# Fitting a helical minibinder to a Bifidobacterium protein

How does one protein grip another whose surface mixes oily and polar groups? Covering a nonpolar side chain is usually favorable, but covering a polar one strips away water that must somehow be replaced. Here that problem is posed by a pyridoxamine 5'-phosphate oxidase family protein from Bifidobacterium, and the binder has 64 residues.

The target sequence, possibly one domain of the protein: MTARRNDERTTAGAHRMMRRADREVSDPAQVAAIVASCKIIRIAYMDAEGLTVVPMNFGYVSEGIGNATRPTFYFHSAPIGRKIDAIKAAGNKLSVAFEMETDCEVVAGRVPCNWGEAFKSVVGTGVASIVSDLDESRLALEMLMRQQAGMEHVEFTDQQVRSVTVWKVESDYVTAKVRERPQPRQ

The starting binder: DDPEEIRRLVSIVLSVAEILFGDSGSEDDRKEYDFWASLFEQAEKLGSKRTVLGLFRFMLWSAQ

The predicted pose of the binder on its target:
């Protein structure tokens, strides 16, 4: 299946259309469900040392604007390190790309060209920044605990929130893709 | 889940947290230990072994 050519025509702030558009998921609820089932996001960025990719545990909020989901991803990190330095060096506004996937499975076929992989994935871009607002930092830690441990209503004192470094990625473009398992033969 | 099994599990994961954070003497590591210890105490009160193990996995990832 060929990629749709209309991605060059939908140009304002847009990325290219997905190469296999038949796998694209545009329903905000389905995109949110994919994000909710992932544990790890890969964050790619450029700094003075070059291009790098770091896998991160995340939390998120996905209150969309208009008809699209625009998740904000939240992270806890050590207060010193390459990614924190990169965000600071970018004036608290570091351009990033991200990817996550879940439900990956090799799907055998009768012939070699029919072998494939079922999967769910999300890719996108956004802007990374360190969170300094106490209420936002508390929310971020709560969302991290929800996503990673299934903990709701976790209590944090103000001192605990202030003692850790929290950063976020505000997405500006998100695409999702699903390759389903083929239905079993007879 | 058995409360005593959860208590023993939390004791084990706090020992790992001490190894990761508690020996350095640095203020940042003490704060990090205290952060995780508080979370494991809350997880124990929830009475779910899965929650404790999920939190432990998150701690291990954060320490890398």
């Amino acid at each position: 299946m060929t990629a749709r050519r209309n991605d060059e025509r939908t140009t304002a702030g847009a990325h290219r259309m997905m190469r296999r558009a038949d796998r694209e998921v545009s329903d905000p609820a389905q995109v949110a469900a994919i994000v909710a089932s992932c544990k790890i996001i890969r964050i790619a960025y450029m700094d003075a040392e070059g291009l790098t990719v770091v896998p991160m545990n995340f939390g998120y909020v996905s209150e969309g604007i208009g008809n699209a989901t625009r998740p904000t991803f939240y992270f806890h990190s050590a207060p010193i390190g390459r990614k924190i330095d990169a965000i600071k060096a970018a004036g608290n506004k570091l351009s990033v790309a991200f990817e996550m996937e879940t439900d990956c499975e090799v799907v055998a076929g009768r012939v070699p060209c029919n072998w494939g992989e079922a999967f769910k994935s999300v890719v996108g871009t956004g802007v990374a920044s360190i969170v300094s607002d106490l209420d936002e930092s508390r929310l971020a830690l709560e969302m991290l605990m929800r996503q990673q441990a299934g903990m709701e209503h976790v209590e944090f004192t103000d001192q605990q929130v202030r003692s850790v470094t929290v950063w976020k990625v505000e997405s500006d473009y998100v695409t999702a893709k699903v390759r389903e398992r083929p239905q079993p033969r007879q | 889940d058995d409360p005593e099994e959860i208590r023993r599990l939390v004791s084990i994961v706090l020992s790992v947290a001490e190894i990761l954070f508690g020996d350095s003497g640095s203020e940042d590591d003490r704060k990090e230990y205290d952060f995780w210890a508080s979370l494991f105490e809350q997880a124990e009160k929830l009475g779910s072994k899965r929650t404790v193990l999920g939190l432990f996995r998150f701690m291990l990832w954060s320490a890398q």

However believable they seem, all the structures and binding outcomes here are computed, and none is measured. Each trial mutates the binder and is compared with the parent sequence, meaning the best design so far.

## Along helix 2

Q: What happens when E32M and L46M put two methionines into helix 2?

A: The pair outperforms the start in silico and becomes the parent sequence. The starting binder cannot be placed reliably on the target, whereas Met46 now rests against target Met151. Binder Met32 finds no lasting partner. The flexible, nonpolar contact at position 46 is a plausible cause, but neither mutation is tested alone.

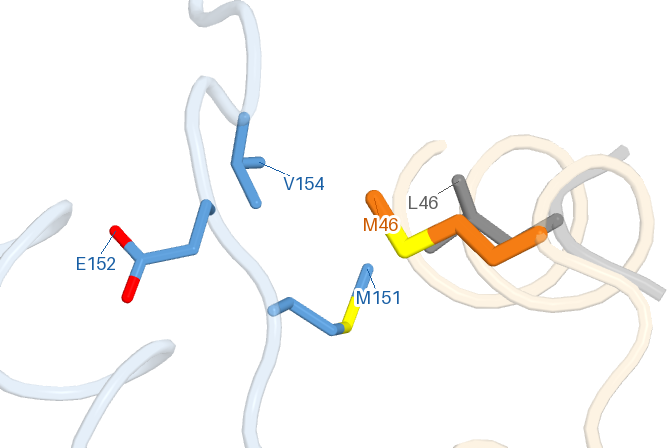
L46M beside target Met151, Glu152 and Val154, with the old side chain gray, the new one orange and target residues blue. Here and below, any dashes link polar atoms that lie close in one sampled model; the discussion ignores those that don't recur across predictions.

Q: How does L39Y, in the same helix, fare?

A: It underperforms badly in silico and is dropped. Binder Leu39 nestles against target Met145 and Phe156, and with tyrosine the binder's placement becomes uncertain. This oily spot probably cannot accommodate a larger ring tipped with a hydroxyl.

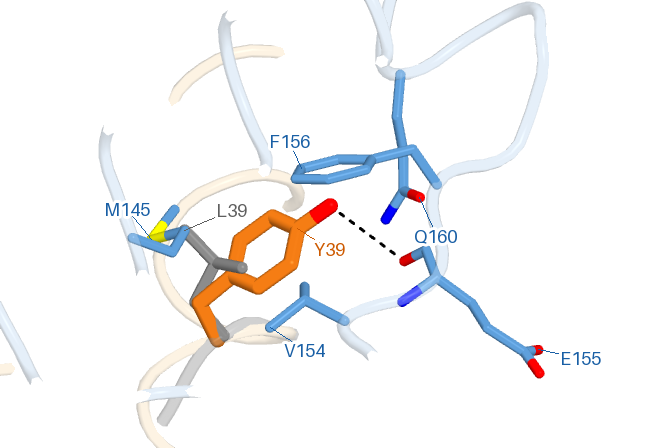
L39Y with target Met145, Val154, Glu155, Phe156 and Gln160.

## Helix 3 and its neighboring helix

Q: What follows from pairing S38Q in helix 2 with F58V in helix 3?

A: In silico, the variant underperforms and is discarded. In the parent sequence, Ser38 hydrogen-bonds to target Gln160, while Phe58 lies against target Asn57, His76, Leu144, Met145 and Gln148. The variant has no dependable binding geometry. Valine seems too small to replace the ring, though S38Q may share the blame.

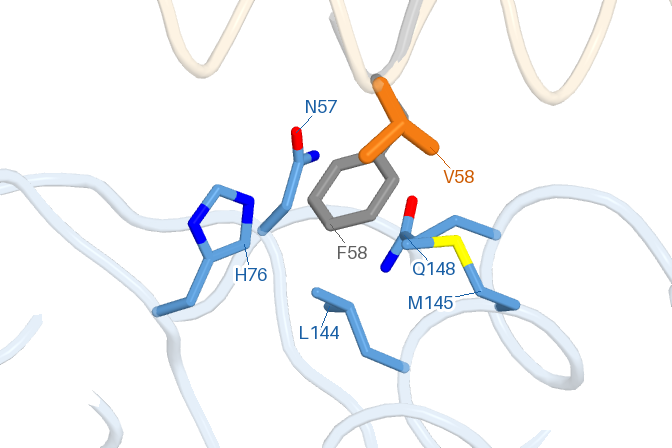
F58V among target Asn57, His76, Leu144, Met145 and Gln148.

Q: And F58Y on its own?

A: It roughly matches the parent sequence in silico, so Phe58 stays. Tyrosine keeps the same neighbors and hydrogen-bonds to target His76, but binder Ser62 loses its own bond to that histidine. The gain and loss may cancel.

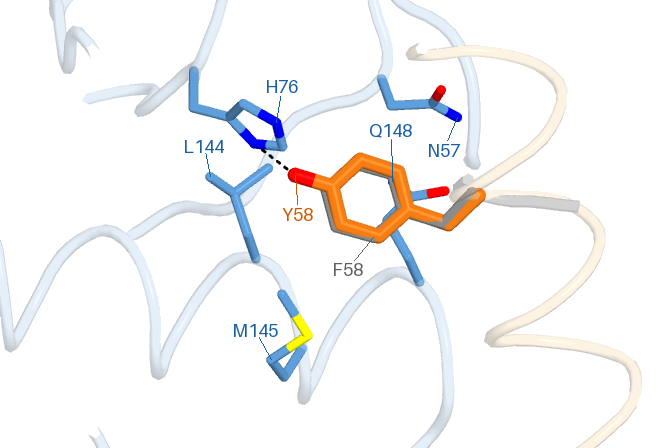
F58Y among target Asn57, His76, Leu144, Met145 and Gln148.

Q: What does S62L do near the end of helix 3?

A: Leucine underperforms serine in silico and is not kept. The hydrogen bond to target His76 gives way to simple packing, and binder Phe58 loses touch with the histidine. A small polar partner appears to suit His76 better than a bulky nonpolar one.

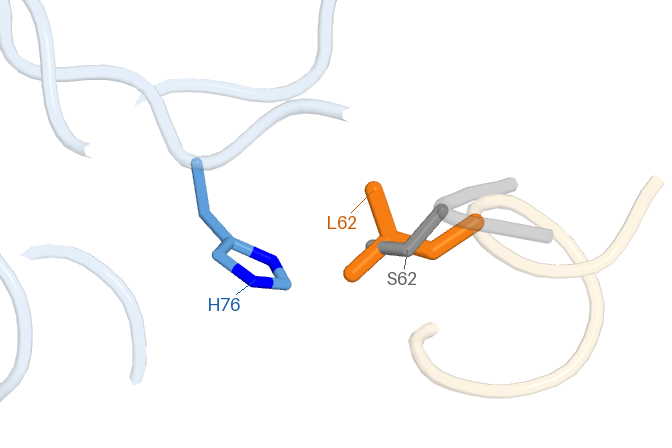
S62L next to target His76.

Q: How about W36K in helix 2 together with L55P in helix 3?

A: This pair underperforms by a wide margin in silico and is rejected. Beforehand, binder Trp36 only grazes target His76 and binder Leu55 leans on target Met151; afterward, no reliable arrangement emerges. Proline lacks the backbone NH that a helix needs and may distort helix 3, although losing the tryptophan could also matter.

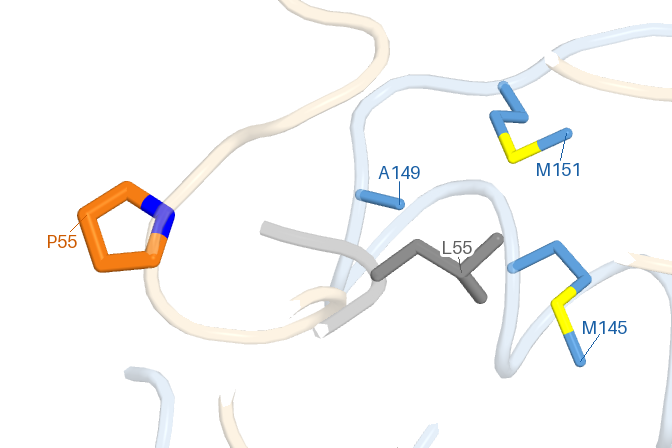
L55P, with the variant laid onto the parent sequence's pose, near target Met145, Ala149 and Met151.

Q: What comes of W61I in helix 3?

A: The mutation underperforms in silico, leaving the parent sequence unchanged. Binder Trp61 spans target Ile40, Pro55 and Asn57, while isoleucine reaches only Asn57. It seems to surrender contact area without offering a new interaction in return.

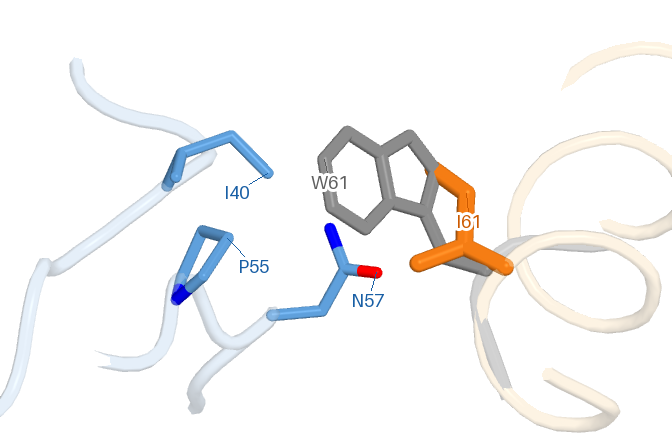
W61I with target Ile40, Pro55 and Asn57.

Q: Where do F35M in helix 2 and G54N in helix 3 lead?

A: Together they outperform the parent sequence in silico, and both carry forward. Met35 keeps the phenylalanine's contacts with target Gln160 and Val164 but, at this stage, loses Phe156. Binder Gly54 only brushes target Gln148 and Ala149, whereas Asn54 settles against Ala149.

Elsewhere, binder Leu55 gains target Met145 and Ala149, and binder Arg57 hydrogen-bonds to the backbone of target Gln148. Helix 3 may be seated more closely, but neither mutation can claim that alone.

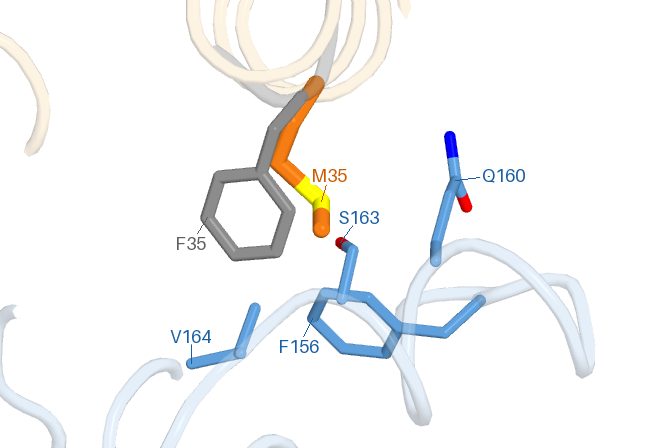
F35M with target Phe156, Gln160, Ser163 and Val164.

Q: What does R57K, exchanging one positive side chain for another in helix 3, bring?

A: The two perform about equally in silico, and arginine remains. Its hydrogen bonds to the backbone and side chain of target Gln148 disappear, and lysine makes no persistent contact. Those bonds apparently contribute little, perhaps because water competes for them.

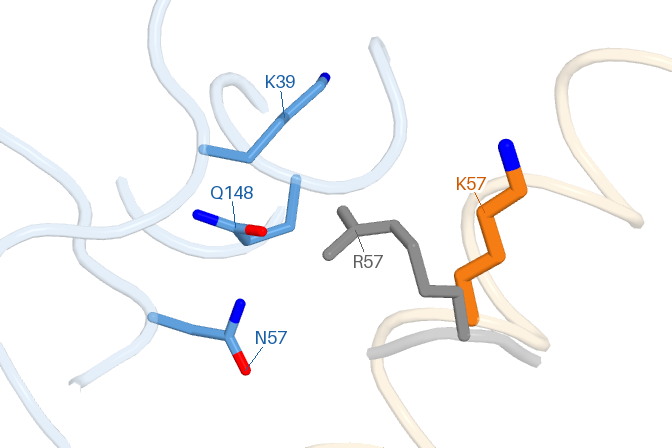
R57K near target Lys39, Asn57 and Gln148.

Q: And T51K, earlier in that helix?

A: Lysine outperforms threonine in silico and joins the parent sequence. Both touch target Met151, but lysine also hydrogen-bonds to the backbone of target Gly150. Its longer reach may explain the gain, even as binder Leu55 loses contact with Met151.

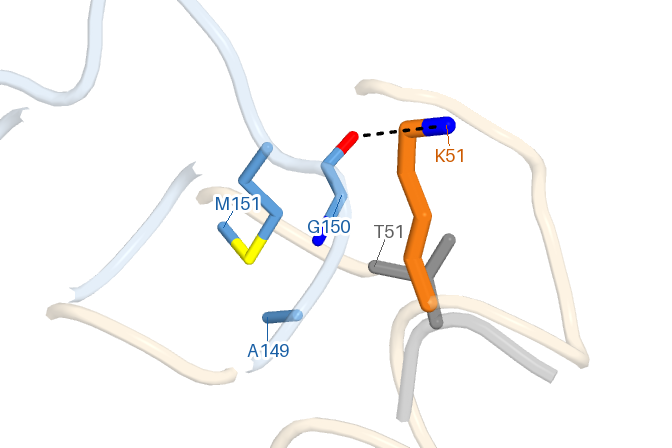
T51K beside target Ala149, Gly150 and Met151.

## Around the rim of the interface

Q: What is the effect of D28Y, early in helix 2?

A: In silico it outperforms the parent sequence, and it is adopted. Binder Asp28 has no stable partner, whereas tyrosine lies against Ala78 and Pro79 in a target loop. Binder Met32 also gains target Ser163 and Val164. Aromatic rings sit well against proline, so the benefit plausibly comes from a broader interface.

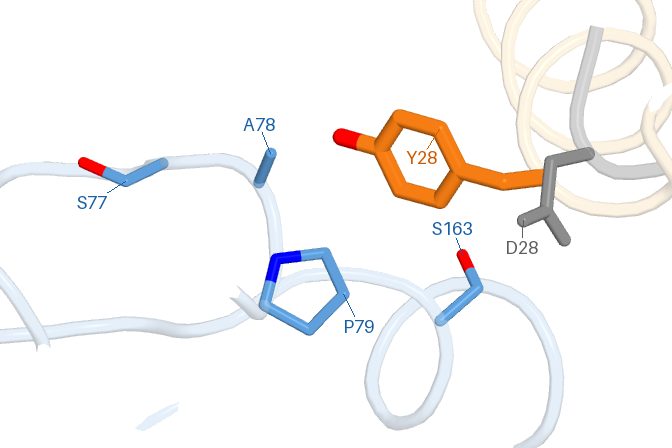
D28Y with target Ser77, Ala78, Pro79 and Ser163.

Q: Back in helix 3, how does W61D compare?

A: Aspartate outperforms tryptophan in silico and is retained. Like isoleucine, it gives up target Ile40 and Pro55 while still touching Asn57, but it also hydrogen-bonds to that asparagine. A carboxylate matched to an amide appears to be worth more here than the large ring's coverage.

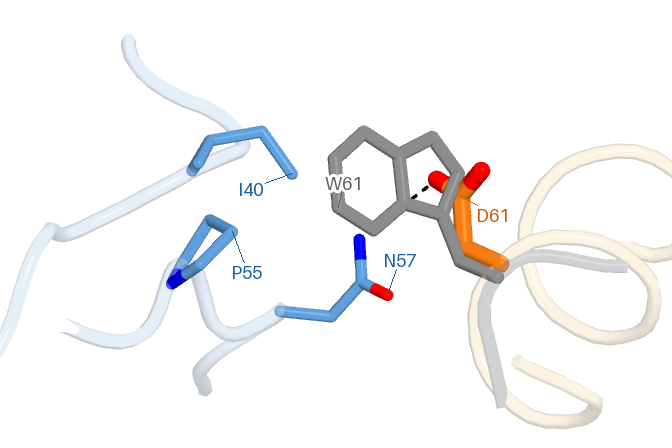
W61D with target Ile40, Pro55 and Asn57.

Q: What about K31N in helix 2 with L60E in helix 3?

A: The result is essentially a tie in silico, and neither is kept. Binder residue 31 touches target Ser163 as either lysine or asparagine, while binder residue 60 has no regular target partner in either form. The interface seems largely undisturbed.

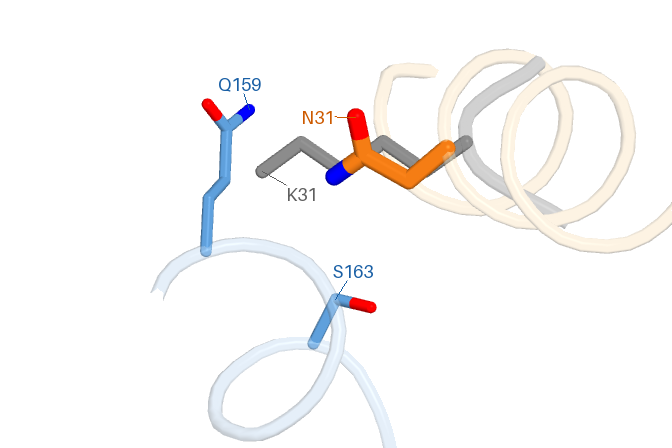
K31N near target Gln159 and Ser163.

Q: How does the design respond when R57Q removes a charge from helix 3?

A: It stays about level in silico, so Arg57 is left in place. In the current parent sequence arginine no longer holds a steady target contact, and neither does glutamine. As with lysine, this suggests a tolerant position.

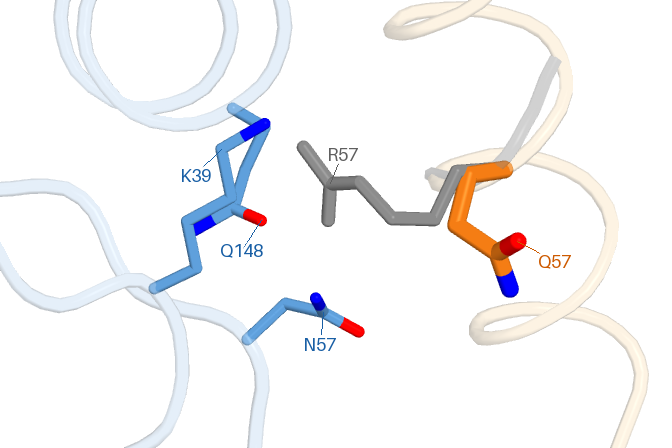
R57Q near target Lys39, Asn57 and Gln148.

Q: What results from M46P in helix 2 plus S62T in helix 3?

A: The combination greatly underperforms in silico and is set aside. Proline loses the methionine's contact with target Met151 and may bend helix 2. Threonine touches target His76 but, despite its hydroxyl, lacks serine's hydrogen bond. Either mutation, or both, could be responsible.

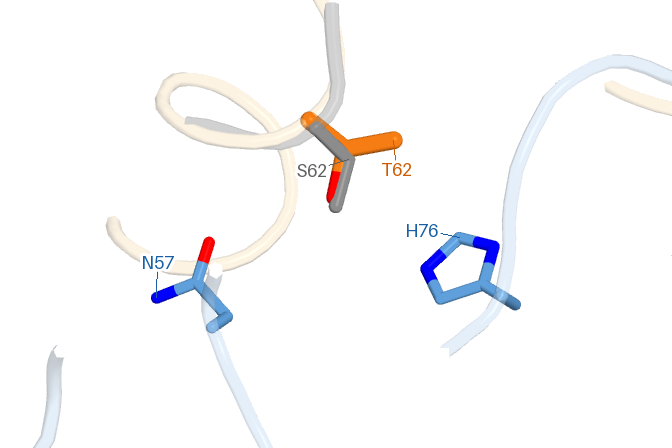
S62T beside target Asn57 and His76.

Q: Where does D34S, in helix 2, leave the design?

A: It is about even with the parent sequence in silico, and Asp34 stays. Aspartate only skims target Gln160 and serine has no consistent contact, so there is probably little to lose.

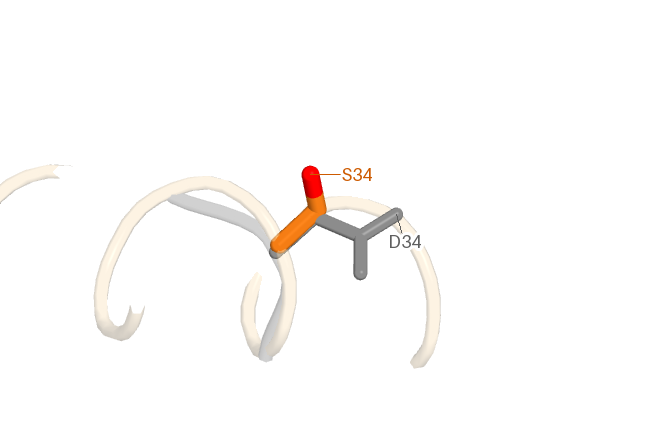
D34S, with no target residue close enough to be drawn.

## The whole interface

The best design carries D28Y, E32M, F35M, L46M, T51K, G54N and W61D. It far outperforms the start in silico, and its interface is predicted with confidence.

Its sequence: DDPEEIRRLVSIVLSVAEILFGDSGSEYDRKMYDMWASLFEQAEKMGSKRKVLNLFRFMLDSAQ

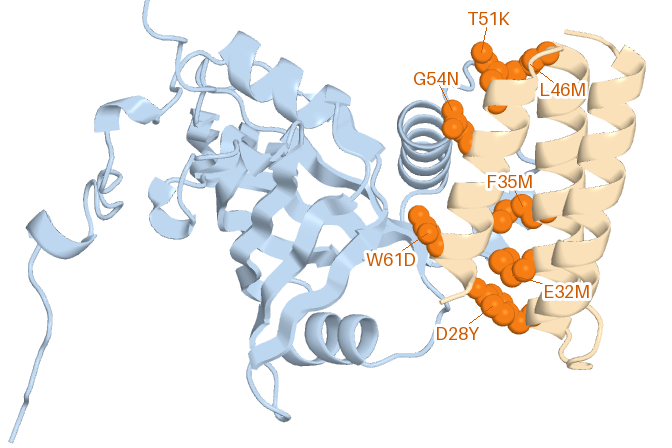
The final complex, with the target pale blue, the binder pale orange and side chains that differ from the start as orange spheres.

What, then, does this target want? The predictions favor a nonpolar center, with binder Leu39 against target Met145 and Phe156, binder Leu55 against target Met145 and Ala149, and an aromatic ring at binder position 58. Binder Met35 adjoins this patch, meeting target Phe156, Gln160 and Val164 in the final model. Binder Ala43, Met46 and Lys51 gather around target Met151, although the lysine's bond to target Gly150 does not persist.

Toward the edges, the predictions favor tyrosine at binder position 28 for target Ala78 and Pro79, aspartate at 61 for target Asn57, and serine at 62 for target His76. Binder Gln42, never varied, hydrogen-bonds to the backbone of target Glu155, while binder positions 31, 34, 57 and 60 tolerate the mutations tried.

The predictions argue against tyrosine at 39, isoleucine at 61 and leucine at 62. On the less certain evidence of paired mutations, they also discourage shrinking residue 58 or putting proline into either contact helix.